Nanobody binders for GrlR

The target is GrlR from Paracoccaceae, a negative regulator of the type III secretion system. Its site combines a hydrophobic pocket, lined largely by strand residues, with neighboring loops and exposed backbone. All structures and changes in binding here come from computation, not measurement.

Target sequence: MPQLADGTYVVSFESSLGAFGGGTVMIKGYRISGGDIGYLYEGQLEESGDDLVGHVKVTQHDKTMESVFGDIEQFDIDLKGRVIDDRGIFKGAVAGFPMFQLTVRLDLHEKVGGAAVI

Starting nanobody: EVQLLESGGGEVQPGGSLRLSCAASGFTFSSSFMSWYRQAPGKQREWVSVISSDGSTEYAESVKGRFTISRDNAKNTLYLQMSSLRAEDTAVYYCAKFPEGGSPFHAYWGQGTLVTVKP

The two are predicted to dock like this:
């Protein structure tokens, strides 16, 4: 059984620079797709022992939402985390921007193909 | 609406000092993290410094010991005191605030203030 169920998740972010935000992602076989009001997310997770590690491409879809990196429209996030009490908890980093560290929380909203458990 | 207005840029000799200001409005300044960035001609915008709401500070390695970030919450103003300036410090300096909602990858930027260090 995967550590994260296939389904739709609400994602919440908090950054080391004081940013807060959130979006929605779908996870199927650890493949991630989703976004927020200004950015699309595409990537995947892999199991590494008790941990999950991942790589997510973030792409601007709304040009009026100028990025934290100026005129850069696409960048990559490396994730490492684990599932605690059915919630994904991750730390994220962006190569080339070490000051920008993320805490990411995934909360299951709707499970795909599974029966409801109590 | 978030507004950020930088000032205090200009020309300075190597080894000189300059103080930048950023007037902020449209949000609760005292509870927000504030940052300085800079962009040299032909280069990507780079982070310089951050100050948290509780006054904790961090600096890029290239400016540690030469630059000091500070804030005046009564005046809604962010500062960057620059000293021991070098030619590589020549850039447009930007004040930045990150959102408290929406996309965490979005930032609010001022229009910038130019600092030129001339030989």
């Amino acid at each position: 059984m995967p550590q994260l169920a296939d389904g739709t998740y609400v994602v919440s972010f908090e950054s080391s620079l004081g940013a807060f935000g959130g979006g929605t992602v779908m996870i199927k076989g650890y493949r991630i797709s989703g976004g927020d009001i200004g950015y699309l997310y595409e990537g995947q997770l892999e199991e590494s022992g008790d941990d999950l590690v991942g790589h997510v491409k973030v792409t601007q879809h709304d040009k009026t939402m100028e990025s934290v990196f100026g005129d850069i429209e696409q960048f990559d996030i490396d994730l490492k985390g684990r599932v605690i009490d059915d919630r994904g908890i991750f730390k994220g980093a962006v190569a080339g921007f070490p000051m920008f560290q993320l805490t990411v929380r995934l909360d299951l909203h709707e499970k795909v193909g599974g029966a409801a458990v109590i | 609406e978030v507004q950020l207005l930088e000032s205090g840029g200009g020309e300075v000799q190597p080894g000189g000092s300059l103080r930048l200001s950023c007037a902020a409005s449209g949000f609760t300044f005292s509870s927000s993290f504030m940052s300085w960035y800079r962009q040299a001609p032909g280069k990507q915008r780079e982070w310089v410094s951050v100050i948290s709401s509780d006054g904790s500070t961090e600096y890029a390695e290239s400016v540690k010991g030469r630059f000091t970030i500070s804030r005046d919450n009564a005046k809604n103003t962010l500062y960057l005191q620059m000293s021991s300036l070098r030619a590589e410090d020549t850039a447009v300096y930007y004040c930045a605030k990150f959102p408290e909602g929406g996309s965490p990858f979005h930032a609010y930027w001022g229009q910038g203030t130019l600092v030129t260090v001339k030989p």

Numbering runs sequentially along each chain, with no antibody scheme. At the start, the binder's CDR3 forms backbone hydrogen bonds with target F20, G22, E66 and V68, while CDR1, CDR2 and framework residues add surrounding contacts. Each mutant is made from, and compared with, the running best, initially this design.

F98M+G101L+F105S is predicted to diminish binding sharply. Binder F105 sits among target F13, Y39, Y41, V58, F75, I77, F100 and L102, and binder F98 rests on target L17, A19 and V68. The mutant has no reliable pose. Serine probably leaves the pocket unfilled, though the other edits may contribute.

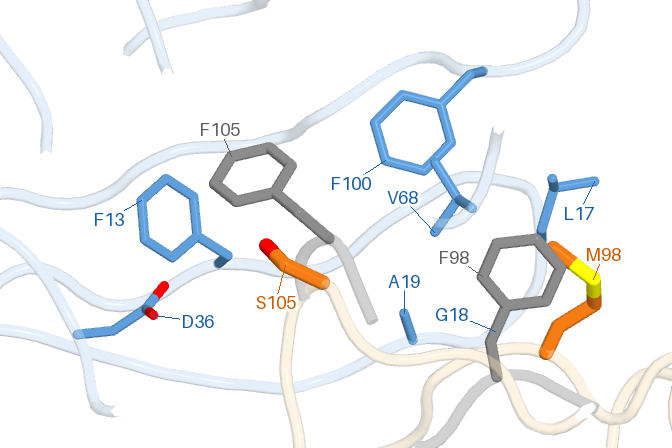
F105S and F98M overlaid on the earlier pose near target F13, L17 and V68, with old side chains gray, new ones orange and target residues blue. Each close-up shows one of several predicted models, with close polar atoms joined by dashes; the discussion ignores those that don't recur across predictions.

With G101Q+G102Q+S103D, computed binding goes far down. The original glycines hydrogen-bond to the backbone of target F20 and G22, and binder S103 bonds to target D36. No dependable complex emerges, perhaps because aspartate repels D36 or the glutamines crowd the loop.

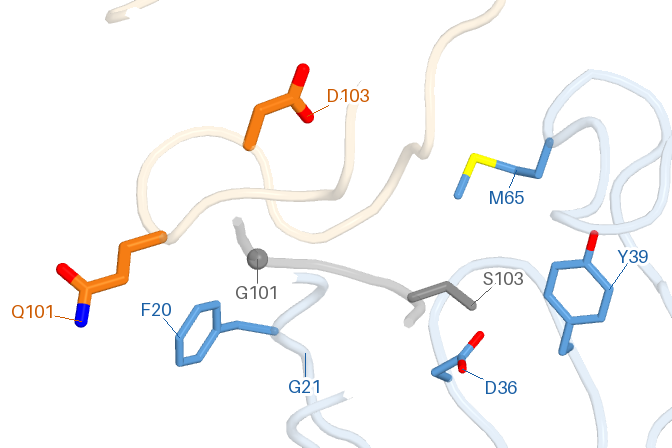
G101Q and S103D overlaid on the earlier pose near target F20 and D36.

E100W+G102L+H106W is expected to hurt. Binder E100 only grazes target F20, whereas H106 lies against target M65 and E66. The mutant's placement is uncertain, and these bulky replacements may disturb the backbone pairing at binder G102.

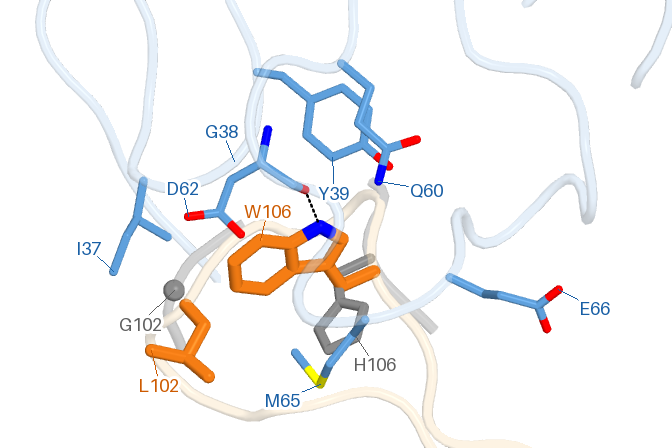
H106W and G102L beside target I37, M65 and E66.

P99W+F105M+H106Y also sends computed binding down. Binder P99 normally touches target A19 and bonds to the backbone of target F20. The mutant cannot be placed with confidence, possibly because it gives up both proline's rigidity and the aromatic ring in the pocket.

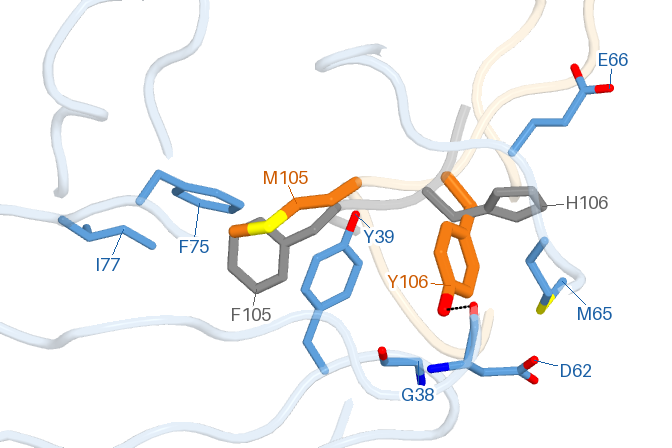
F105M and H106Y with target Y39, M65, E66 and F75.

F33Y+P99V+G102N is predicted to diminish binding. Binder F33, in CDR1, covers target L17 and G18, while the other two positions pair with target backbone. The new contacts are uncertain, but replacing proline and glycine could change the loop's preferred shape.

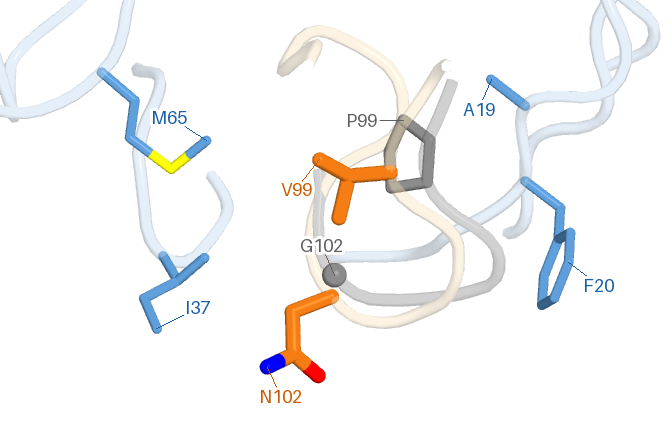
G102N and P99V near target A19, F20 and I37.

For P99L+G102K+A107G, computed binding goes down. The same proline and glycine are replaced, and binder A107 loses the methyl group that meets target V68. A looser loop may explain why no clear pose results.

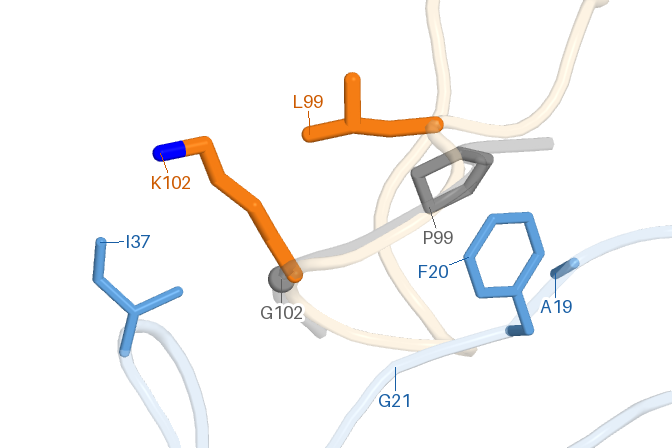
G102K and P99L near target A19, G21 and I37.

F33Y+G101E+S103T is predicted to boost binding and becomes the running best. Binder Y33 still covers target L17 and G18, and E101 keeps the backbone bond to target F20, so that bond does not require glycine. T103 retains the hydrogen bond to target D36 and now also packs against D36, I37 and Y39. Threonine's extra methyl group is a plausible source of the gain, although no edit is tested alone.

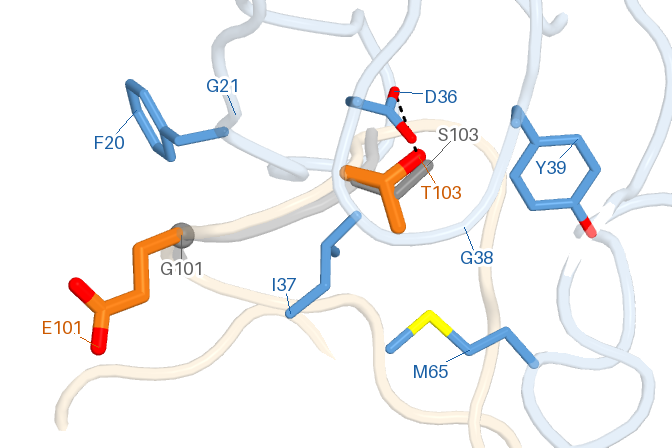
S103T and G101E with target F20, D36, I37 and Y39.

G102T+P104S+F105N is expected to hurt badly. In the running best, binder P104 leans on target F13 and F105 fills the pocket. Serine and asparagine are probably too polar for that greasy surface, and the model finds no convincing pose.

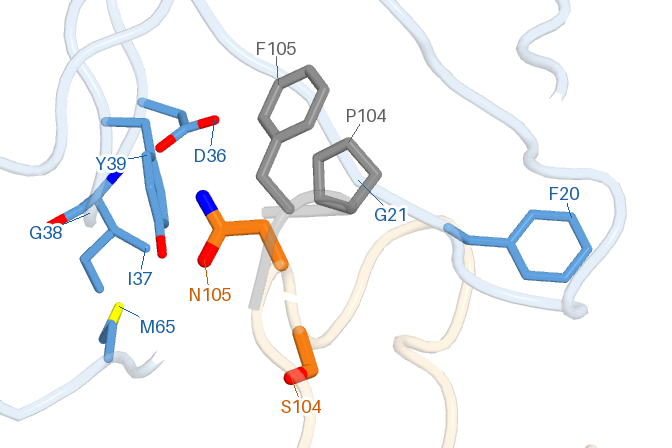
F105N and P104S overlaid on the earlier pose near target G21, D36 and Y39.

Computed binding goes down steeply with F98P+G102L+P104Y. The edits remove the ring lying on target L17, A19 and V68 and enlarge the residue facing target F13. With no trustworthy pose, a kinked or crowded CDR3 is only a possible explanation.

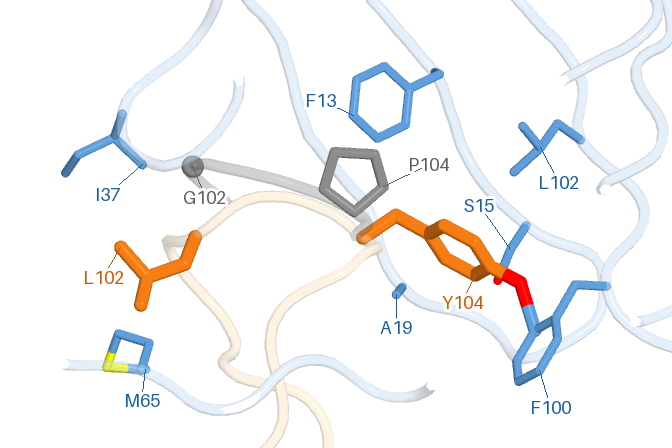
P104Y and G102L beside target F13, I37 and L102.

D54G+F98H+E100D is predicted to boost binding greatly and becomes the running best, keeping the earlier accepted edits. Binder H98 stays on target L17 but gives up phenylalanine's contacts with target A19 and V68. Binder D100 brushes target F20 as E100 did, and position 54, in CDR2, has no persistent target contact before or after. These contacts do not explain the gain.

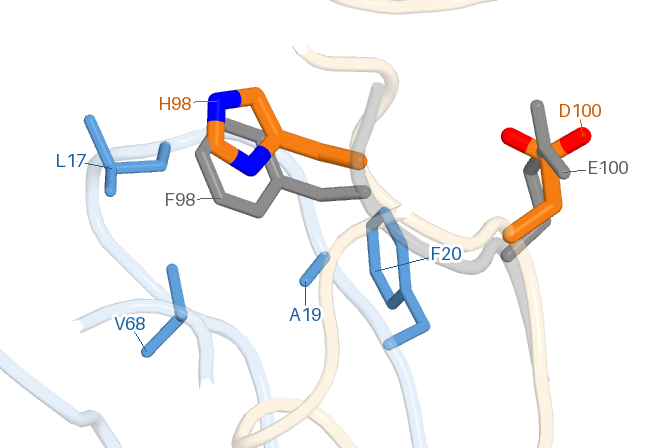
F98H and E100D with target L17, A19, F20 and V68.

Y33F+P104L+F105I takes computed binding far down. Binder P104 now reaches target F13 and L102, and the backbone of F105 also bonds to target Y39. The mutant has no settled pose. Since F33 is compatible with the starting complex, suspicion falls on the lost proline and on branched isoleucine replacing a flat ring.

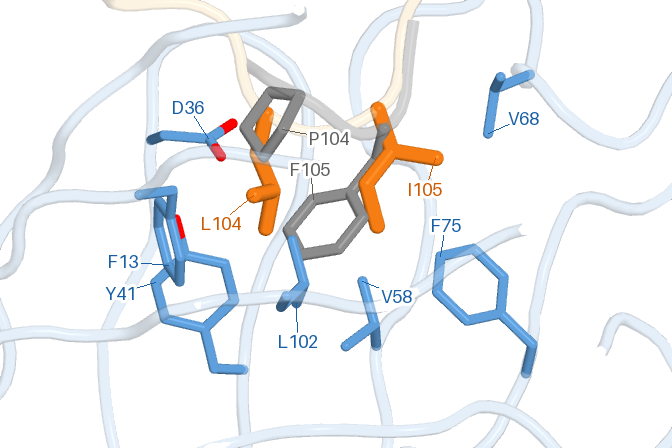
F105I and P104L overlaid on the earlier pose near target F13, Y41 and L102.

P99H+D100W+F105H is expected to hurt severely. It removes the proline on target A19, adds bulk near target F20 and swaps the pocket's phenylalanine for a smaller, more polar ring. Any of these could account for the lack of a reliable pose.

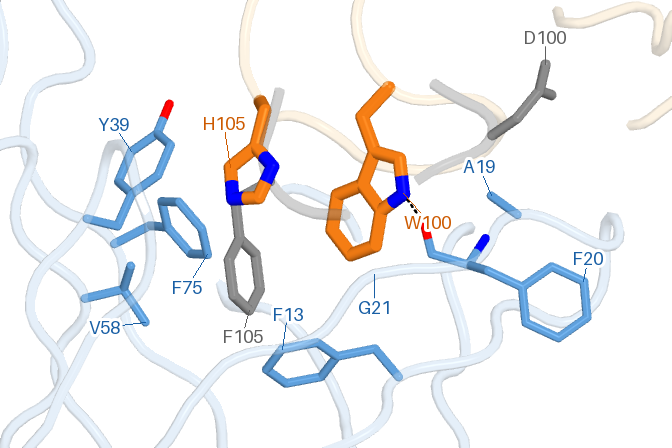
F105H and D100W near target F13, F20, Y39 and F75.

H98L+T103S+F105W is predicted to diminish binding greatly. Binder W105 still occupies the pocket and adds a hydrogen bond to target Y41, but loses target V58 and F100 and the backbone bond to Y39. S103 holds target D36 while releasing I37 and Y39, and L98 only skims target L17, A19 and V68. Elsewhere, binder P104 trades target L102 for G21, and binder V50 leaves target L17. The larger ring may be shifting how the binder sits.

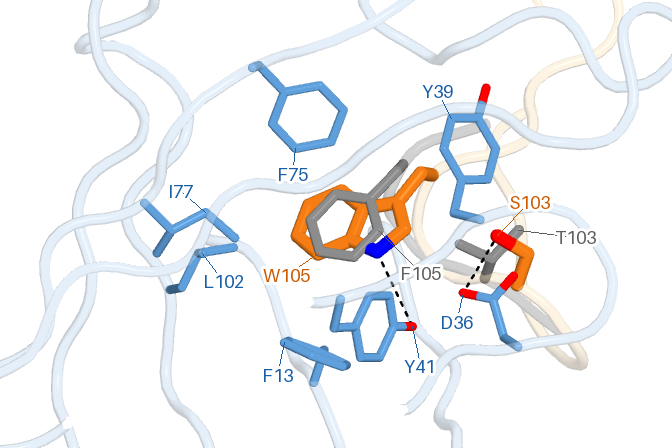
F105W and T103S among target F13, D36, Y39 and Y41.

With Y33R+H98R+E101N, computed binding goes down heavily. Binder Y33 and H98 both lie on target L17, and E101 pairs with target F20. The mutant's position is unresolved, but two arginines would plausibly repel each other and suit the hydrophobic leucine poorly.

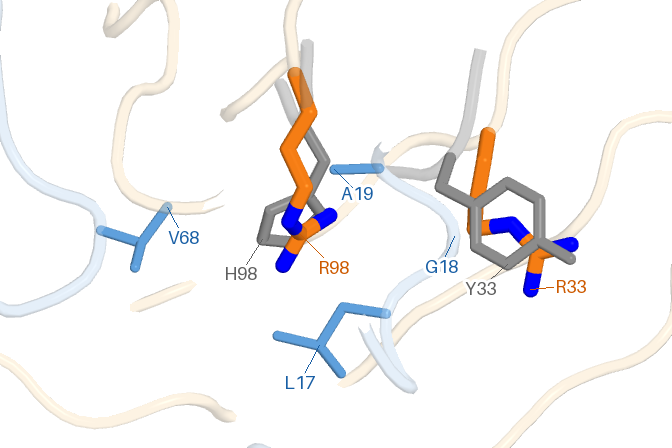
H98R and Y33R beside target L17, G18, A19 and V68.

E101R+T103N+F105W is expected to hurt a great deal. Binder W105 again bonds to target Y41, this time reaching target F69 and V94 while losing F13 and V58. N103 keeps the bond to target D36 but loses I37. R101 hardly meets target F20, whose backbone gains bonds to binder D100 and G102, and binder P99 leaves target A19. The loop appears to slip, and its new contacts seem not to compensate.

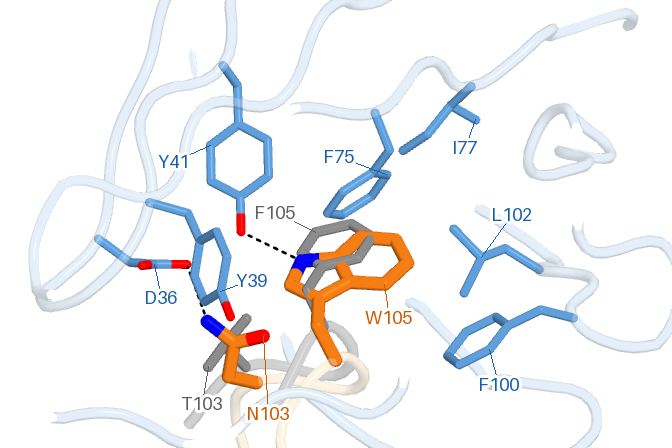
F105W and T103N among target D36, Y39, Y41 and F75.

Y33R+G102T+A107W is predicted to diminish binding sharply. Binder A107 lies close against target V68 and bonds to the backbone of target E66, probably leaving little room for tryptophan. The other edits put charge by target L17 and replace the glycine paired with target G22. No credible pose remains to separate these effects.

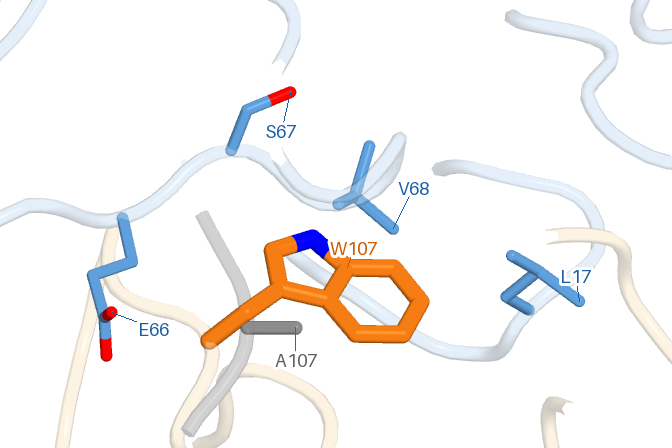
A107W overlaid on the earlier pose near target E66, S67 and V68.

The overall best is F33Y+D54G+F98H+E100D+G101E+S103T, which has a confidently modelled interface and is predicted to bind far better than the start.

Final sequence: EVQLLESGGGEVQPGGSLRLSCAASGFTFSSSYMSWYRQAPGKQREWVSVISSGGSTEYAESVKGRFTISRDNAKNTLYLQMSSLRAEDTAVYYCAKHPDEGTPFHAYWGQGTLVTVKP

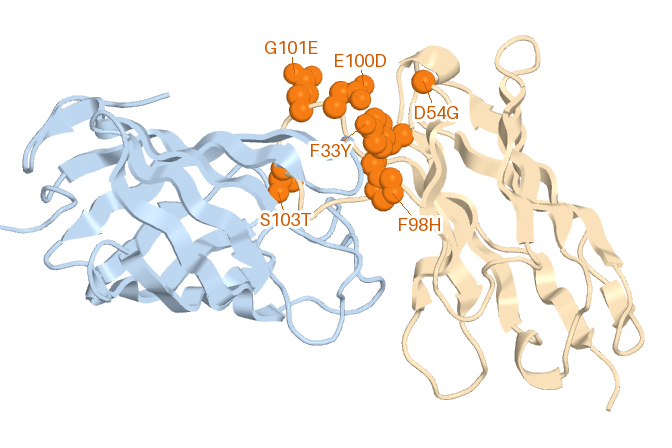
The whole final complex, with the target pale blue, the binder pale orange and side chains that differ from the start as orange spheres.

The predictions favor a CDR3 that pairs with target backbone at F20, G22, E66 and V68 and sets F105 in the hydrophobic pocket. On the binder, they favor keeping P99 and P104, glycine at 102, histidine at 106 and a small alanine at 107. Threonine suits 103, bonding to target D36 while packing against I37 and Y39. The best design also has Y33 and H98 on target L17, acidic residues at binder 100 and 101, and glycine at 54, with framework Y37, Q44, R45, W47 and W109 supporting the edges. Because edits always come in groups, each single-position preference is an inference. The predictions argue against replacing F105, even with another aromatic residue, adding a side chain at 102, removing either proline, or placing arginine beside target L17.